# A nanobody against a Sphingomonas ferritin-like protein

The target, a ferritin-like domain-containing protein from Sphingomonas, had this sequence: MQTLEIEAMLNQAIGQFWRGLIQHQSHLGLIASLGLSKLADSMQTRIADEPQTLRSLLDRLLDLGGKPAFTVGTPTLGTDLATILSIDIDTQRAGLATLNKRVLFAGNQSDAATRLPFERIVLDEEEHLAWLLGEQSLLTRLGEVPYSALRA

The starting nanobody (VHH) had this sequence: QVQLVESGGGLVQAGGSLRLSCAASGRTFNTDAMGWFRQAQGKEREFVATIDLKDGSTYYTNSVKGRFTISRDDATNTVYLQMNSLKPEDTAIYYCAAILYLSPPVRGISELWDYWGQGTQVTVSS

Here is the predicted structure of the unmutated complex.
């Protein structure tokens, strides 16, 4: 029963990360299409390891004898720079809250091998959130034209 | 974040009916499902029903299937639980909940649901 619950949680996490990966890649393309190449380069660097993170979650599920049973929801996409940033920020905050619950859940099951990967992901996602908040702050303080000149 | 407020609880005689409401507000986009859990005195919180917000599909725990119906009103962001043929064992605090990332295996695992209402008491007298 405890192993089946960890498998269920891993499937939830895999579905979350697929939706996040789709959202991030779509927003990266939109940012690039706006001519914001410096912003796009920074984002690409920060999200480059997401497929490897998905693979590590799948590997853990399979190591436990579980089977893929995840579903992937439809991401919400922004239509301009301001909404791209705000949607990603909201996604990061909500996702971090869910990830912290998974750290606690794995800890309560005495499953350090599952807990540690989630702790590492929490740290990475916090750094991404901090970066997004910094860019949103710059956009707000500078306005769109000066910000775009800085990030083109 | 998502804010959830339940209403409609109360005292009812066995065989009676109640309708619970859960009004959702705040940032409700990217929420996969809403549902109901219940907790009887001295028991663990248990899954009752869920409705997928994307396609409207519903799922029920076996003890309420055929007696309870979950539904939603998209215009008011409100989810309902119609409870018919109530039994004393249905007595519990009923909680509305929302989950951002639903996969079928996590449906009944309350610790993995993201947002919770305050609860509304349902008491079924014999």
């Amino acid at each position: 029963m405890q192993t089946l619950e960890i498998e269920a949680m891993l499937n939830q996490a895999i579905g979350q990360f697929w939706r996040g990966l789709i959202q991030h890649q779509s927003h990266l393309g939109l940012i690039a299409s706006l001519g914001l190449s410096k912003l796009a380069d920074s984002m690409q660097t920060r999200i480059a390891d997401e497929p490897q993170t998905l693979r590590s979650l799948l590997d853990r599920l399979l190591d436990l004898g579980g089977k893929p049973a995840f579903t992937v929801g439809t991401p919400t996409l922004g239509t301009d720079l301001a909404t791209i940033l705000s949607i990603d920020i909201d996604t990061q905050r909500a996702g971090l809250a869910t990830l912290n619950k998974r750290v606690l859940f794995a800890g309560n099951q005495s499953d350090a091998a599952t807990r540690l990967p989630f702790e590492r992901i929490v740290l990475d996602e916090e750094e991404h959130l901090a970066w997004l908040l910094g860019e949103q702050s710059l956009l707000t303080r500078l306005g769109e034209v000066p910000y775009s000149a800085l990030r083109a | 974040q998502v804010q959830l407020v339940e209403s409609g609880g109360g005292l009812v005689q066995a065989g009676g009916s109640l309708r619970l409401s859960c009004a959702a507000s705040g940032r409700t986009f990217n929420t996969d499902a809403m549902g109901w859990f219940r907790q009887a005195q001295g028991k663990e919180r248990e899954f009752v029903a869920t409705i997928d917000l994307k396609d409207g599909s519903t799922y029920y725990t076996n003890s309420v299937k055929g007696r309870f119906t979950i539904s939603r009103d998209d215009a008011t962001n409100t989810v309902y639980l119609q409870m018919n043929s109530l039994k004393p064992e249905d007595t519990a605090i009923y909680y509305c909940a929302a989950i951002l990332y639903l996969s079928p295996p996590v449906r009944g695992i309350s610790e993995l649901w993201d947002y919770w209402g305050q609860g509304t008491q349902v008491t079924v007298s014999s």

The site was mostly helical. It included target residues from E5 to R19 and from D90 to F105, along with loop residues between A69 and T76. The nanobody approached it through CDR1 and a long CDR3, with R27 and D32 of CDR1 forming salt bridges to target D90 and R19, respectively.

All structures and binding effects described here were computed, and none was measured in a laboratory. Residues are numbered sequentially along each chain, without an antibody numbering scheme. Swaps always refer to the nanobody, and each variant was compared with the reference, meaning the best design up to that point.

## CDR3 and the patch at target M9 and F105

The first variant was N30S/L112I. In CDR1, N30 had hydrogen-bonded to target R19 and T76, while L112 in CDR3 had rested against target M9 and F105. Computed binding fell sharply, and no reliable pose emerged. The shorter serine may have missed a polar partner, or the β-branched isoleucine may have fitted the hydrophobic patch poorly.

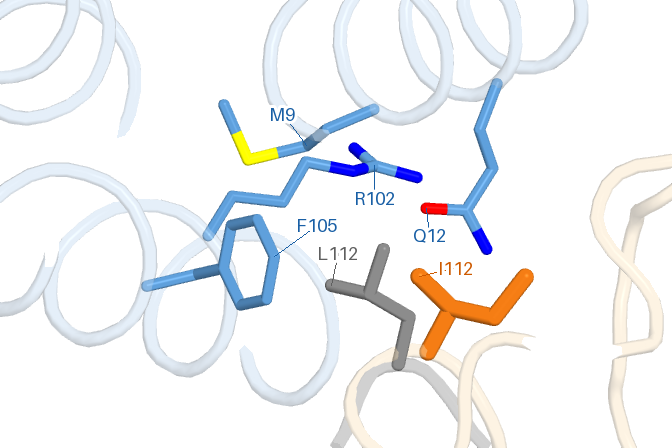
L112I overlaid on the reference pose near target M9 and F105, with the old side chain gray, the new one orange and target residues blue. These views use one predicted model apiece and draw its polar contacts as dashes; the discussion ignores those that don't recur across predictions.

Y101A/L112I paired the same isoleucine with a swap at CDR3 Y101, which had lain against target Q16 and R19 and made a backbone hydrogen bond to Q12. The calculation strongly disfavored it and could not settle on a complex. Alanine removed a broad contact surface, though the isoleucine could also have been responsible.

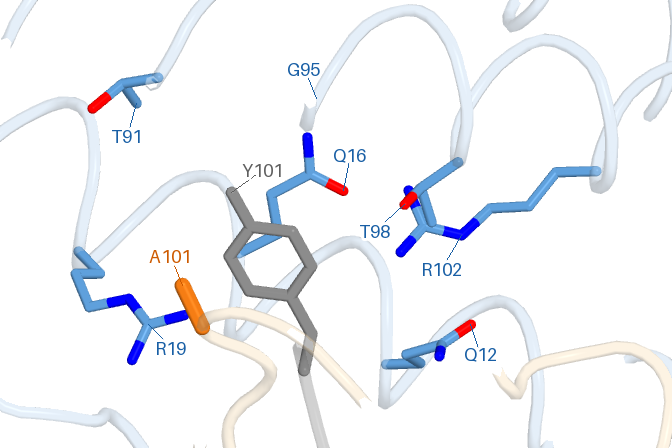
Y101A overlaid on the reference pose among target Q12, Q16 and R19.

N30S/L112Y again changed the asparagine that bonded to target R19 and T76, and put a ring in place of the leucine at target M9 and F105. It ranked far worse, with no dependable binding mode. Tyrosine may have been too bulky, but its effect was inseparable from that of the serine.

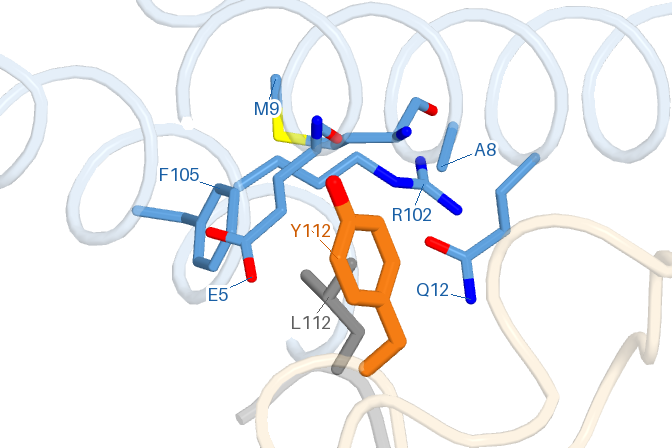
L112Y overlaid on the reference pose beside target A8, M9 and F105.

F29W/Y101W/L112D enlarged CDR1 F29, which had touched target T76 and D90, and Y101, which had covered target Q16 and R19. It also made L112 acidic. A large loss was predicted, and the nanobody's placement became uncertain. Burying a carboxylate against target M9 and F105 would be costly and was one plausible cause.

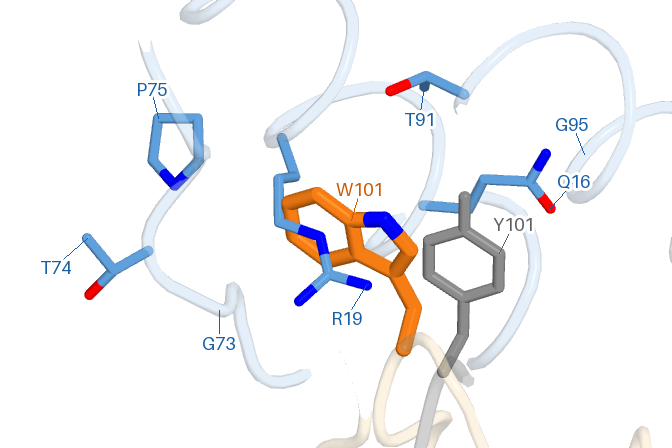
Y101W overlaid on the reference pose near target Q16, R19 and G95.

## CDR3 along the helix bearing target A8 and Q12

In S103R/I109L, the CDR3 serine had only grazed target N11, Q12 and A69 to T71, whereas the isoleucine had contacted target E5 and F105. Computed binding dropped steeply, leaving no trustworthy pose. Arginine may have crowded the serine's space, or leucine may have altered the fit at target F105.

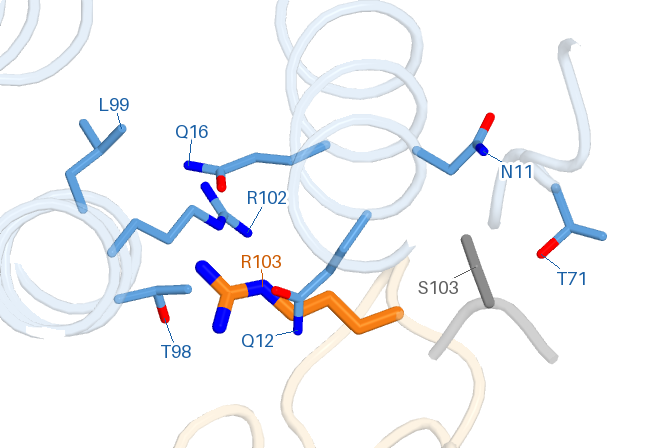
S103R overlaid on the reference pose near target N11, Q12 and T71.

K54P/Y101Q/L112Y changed a CDR2 lysine that had brushed target G73, the ring over target Q16 and R19, and the leucine at target M9 and F105. The variant was heavily disfavored and yielded no credible complex. Disturbing both CDR3 contacts while constraining the CDR2 backbone offered several possible explanations.

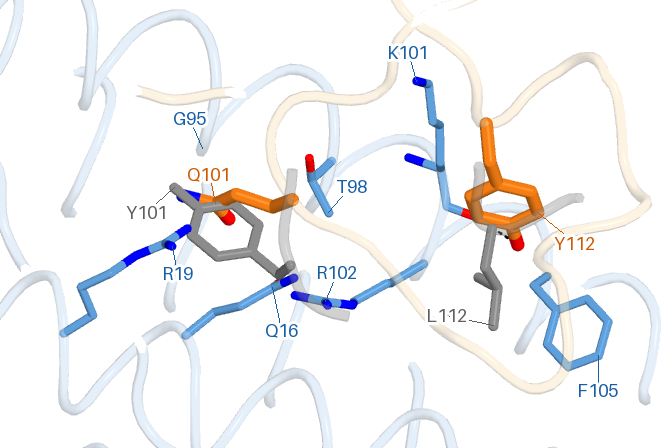
Y101Q and L112Y with target Q16, R19, K101 and F105.

L102Y/V106F/L112F introduced rings at three CDR3 positions. L102 had made a backbone hydrogen bond to target T71, V106 had sat against target A8 and Q12, and L112 against target M9 and F105. These swaps were expected to reduce affinity greatly, and no pose was well supported. The neighboring rings at 106 and 112 may have lacked room.

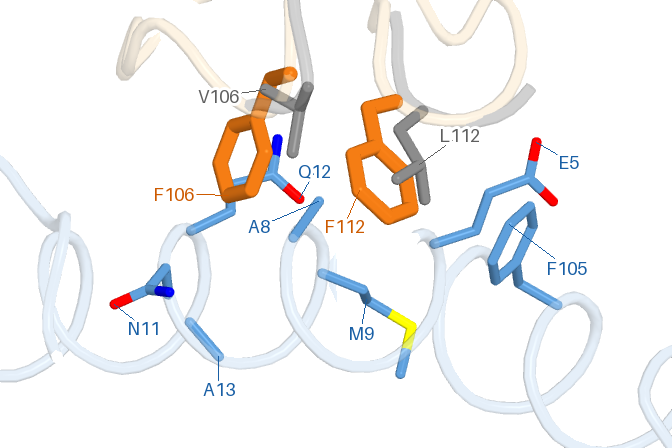
V106F and L112F overlaid on the reference pose along target A8, M9, Q12 and F105.

Y101F/V106P/Y115F removed the hydroxyls from Y101, at target Q16 and R19, and from CDR3 Y115, which had scarcely reached target A94. Proline replaced the valine at target A8 and Q12. The result was a large predicted loss without a convincing pose. A second proline directly after the nanobody's P105 could have distorted the loop.

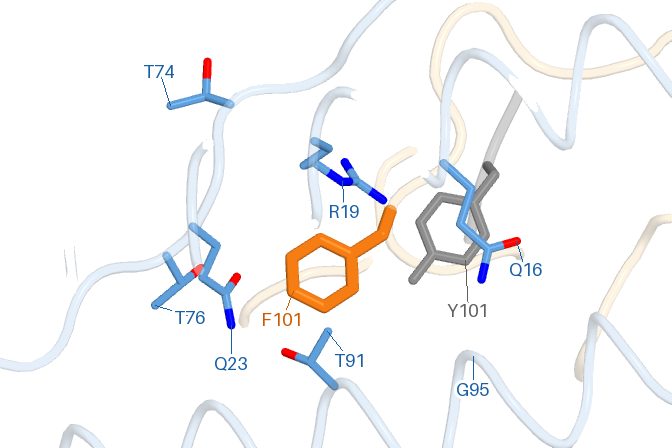
Y101F overlaid on the reference pose near target Q16, R19 and T91.

Y101F/P105Y combined the same phenylalanine with a swap at CDR3 P105, which had touched target A8. Computed binding rose sharply, and this variant became the reference. F101 kept the tyrosine's contacts and added target G15, while Y105 reached target A69 as well as A8.

The rest of the interface also shifted. The nanobody's S103 settled against target Q12, N30 traded its bond to target T76 for one to the D90 backbone, and L100 and L102 lost their backbone bonds to target R19 and T71. Broader coverage by the rings probably helped, though neither swap was tested alone. The result also pointed to V106P or Y115F as the likelier problem in the previous variant.

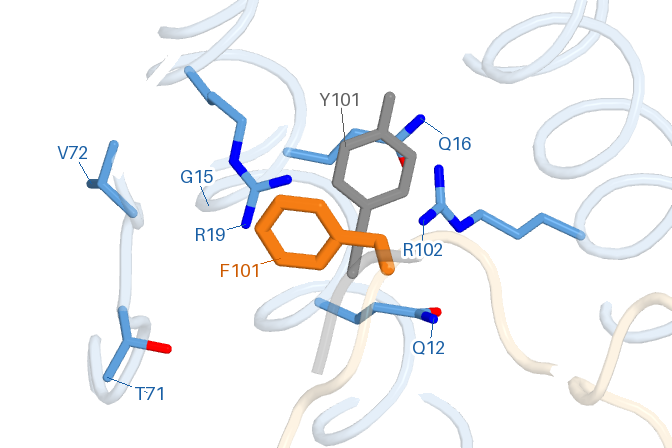
Y101F beside target Q12, G15, Q16 and R19.

L100D/F101L/V106S altered the CDR3 residues that met target A94, the Q12 to R19 stretch, and A8 and Q12, respectively. It ranked far below the new reference and could not be placed reliably. Each swap reduced hydrophobic surface, which may have left too little to hold the loop down.

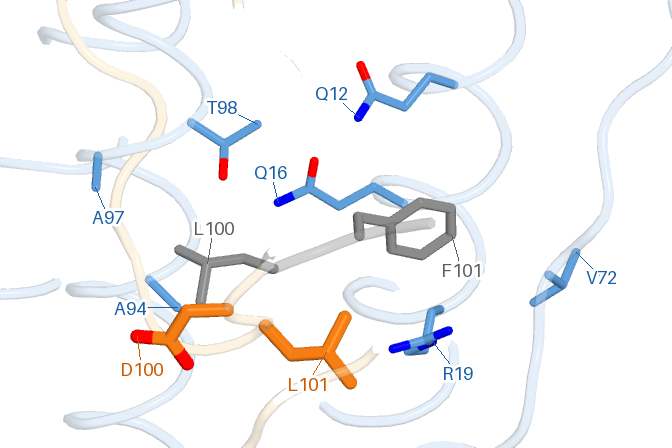
F101L and L100D overlaid on the reference pose near target Q12, Q16, R19 and A94.

F101L/Y105I/L112I replaced the rings over target Q16 and R19 and over target A8 and A69, together with the leucine at target M9 and F105. The calculation again indicated a large loss and no well-defined complex. All the new side chains were hydrophobic, suggesting that size and shape also mattered.

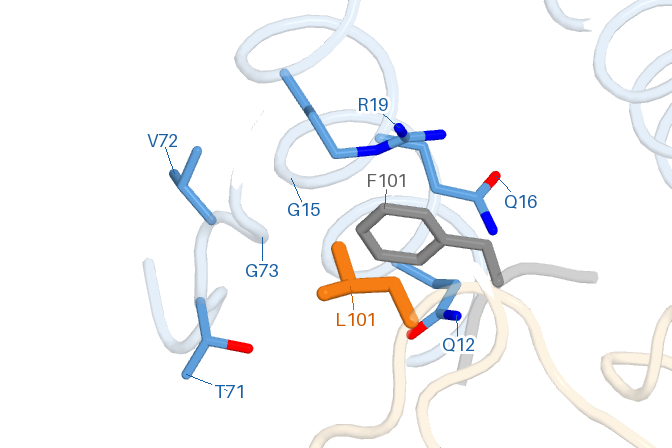
F101L with target Q12, G15, Q16 and R19.

## CDR1, CDR2 and the surface around target R19

N30L/L102F/S103N changed residues in CDR1 and CDR3. N30 had bonded to the backbone of target D90 and touched A94, L102 had no lasting contact, and S103 had leaned on target Q12. The calculation favored the variant, which became the reference with Y101F/P105Y retained.

L30 lay against target D90, F102 restored the backbone bond to target T71, and N103 hydrogen-bonded to the backbone of target A8. The nanobody's F29 moved from target D90 to T76. The CDR3 hydrogen bonds may have secured the loop, but no single swap could be credited.

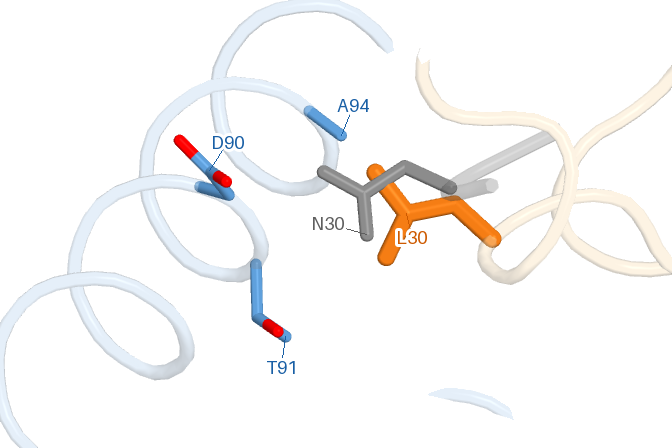
N30L beside target D90, T91 and A94.

K54N/G56S/F101W changed CDR2 K54, now against target G73, and G56, which had no steady partner. It also enlarged F101, which by then spanned target Q12, Q16, R19 and T98. Computed binding was essentially unchanged, so the reference stayed. W101 extended to target A94 and G95, while neither new CDR2 residue held a contact and the nanobody's D114 left target K101. Position 101 apparently had room for a larger ring in this design.

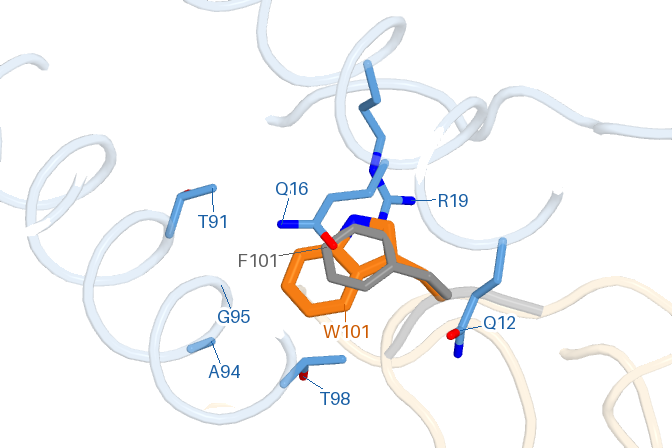
F101W among target Q12, Q16, R19, A94, G95 and T98.

F29E/L100P/E111D replaced residues that had touched target T76, A94 and F105, respectively. It ranked about level with the reference and was not carried forward. P100 and D111 kept their predecessors' partners, and F101 shifted toward target G95. E29 lost the contact with target T76 and lay near the like charge of D90, and the contacts did not explain why this carried no net predicted cost.

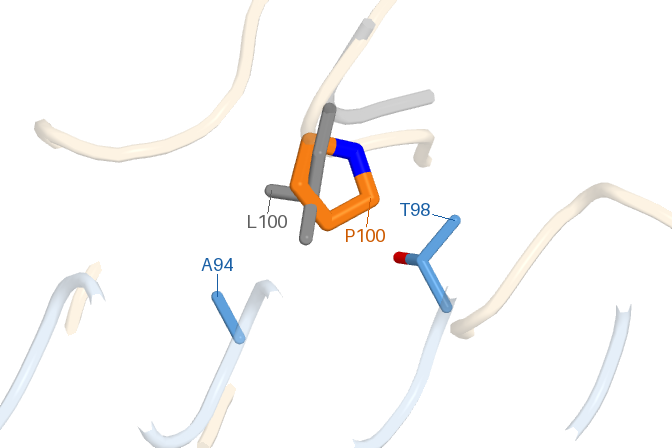
L100P next to target A94 and T98.

F101L/Y105F shrank the ring spanning target Q12, Q16, R19 and T98 and removed the hydroxyl from the tyrosine at target A8 and A69. Computed binding went down sharply. L101 kept its backbone bond to target Q12 but no longer reached R19 or T98, and the nanobody's new F105 lost target A69. Either loss of coverage could have contributed.

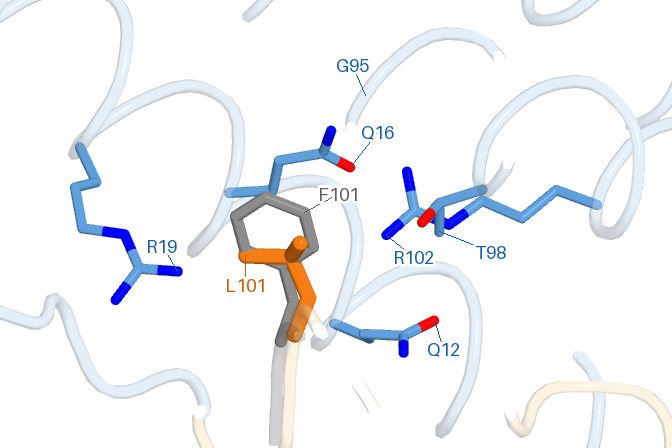
F101L near target Q12, Q16, R19 and T98.

L30K/F101I changed the leucine against target D90 and the ring reaching target R19 and T98. It ranked worse. Like leucine, I101 held only target Q12 and Q16, supporting the inference that this position needed a ring. K30 found no steady partner despite the nearby acid, and R27 and F29 of CDR1 eased away from target D90 and T76, so that loop may have shared the cost.

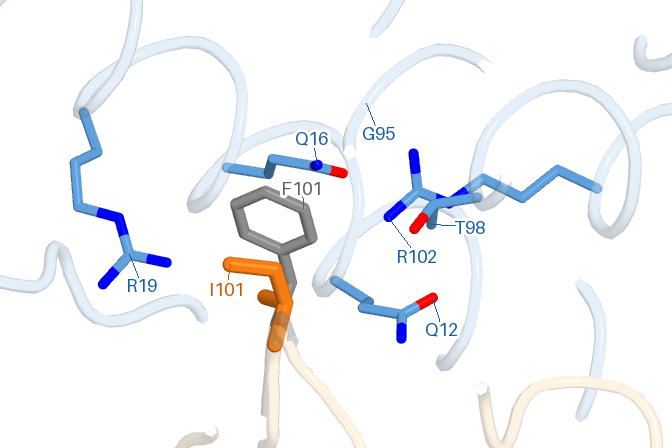
F101I near target Q12, Q16, R19 and T98.

K54M/I99Q replaced the lysine at target G73 and a CDR3 isoleucine that had only skimmed target Q12. The calculation showed no appreciable change, and the reference was kept. Both new residues made only glancing contacts, which suggested peripheral roles. Elsewhere, F101 shifted toward target A94 and G95, and N103 exchanged its bond to target A8 for contact with Q12.

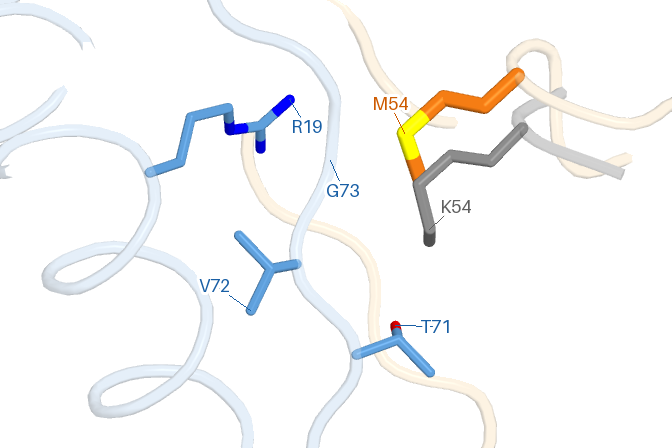
K54M near target R19 and G73.

## What the predictions favored at this site

The best design carried N30L/Y101F/L102F/S103N/P105Y. It ranked far better than the start, and its interface was predicted with confidence.

Its sequence was: QVQLVESGGGLVQAGGSLRLSCAASGRTFLTDAMGWFRQAQGKEREFVATIDLKDGSTYYTNSVKGRFTISRDDATNTVYLQMNSLKPEDTAIYYCAAILFFNPYVRGISELWDYWGQGTQVTVSS

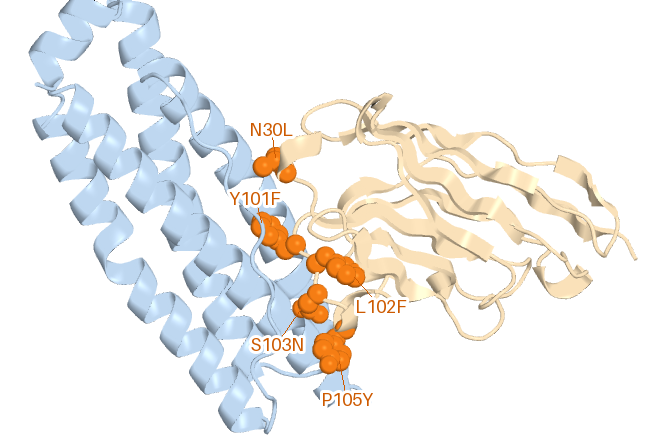
The final complex, with the target pale blue, the nanobody pale orange and the side chains that differ from the start as orange spheres.

The predictions favored an interface carried mainly by CDR3. At nanobody position 101 they preferred a nonpolar ring across target Q12, Q16, R19 and T98, with phenylalanine retained and tryptophan tolerated in the improved design. They also favored tyrosine at 105, bridging target A8 and A69, and the combination of L30 at target D90 with F102 and N103 bonding to target T71 and A8. The salt bridges from the nanobody's R27 and D32 and the hydrogen bond from D114 to target T98 persisted, but were never tested by a swap.

Aliphatic side chains were best kept at nanobody V106, I109 and L112, against target A8, E5, M9 and F105. Every variant that changed one of them was strongly disfavored, although always alongside other swaps. The predictions argued for leaving that cluster intact and avoiding non-aromatic residues at 101, while nanobody positions 54, 56 and 99 appeared to allow more freedom.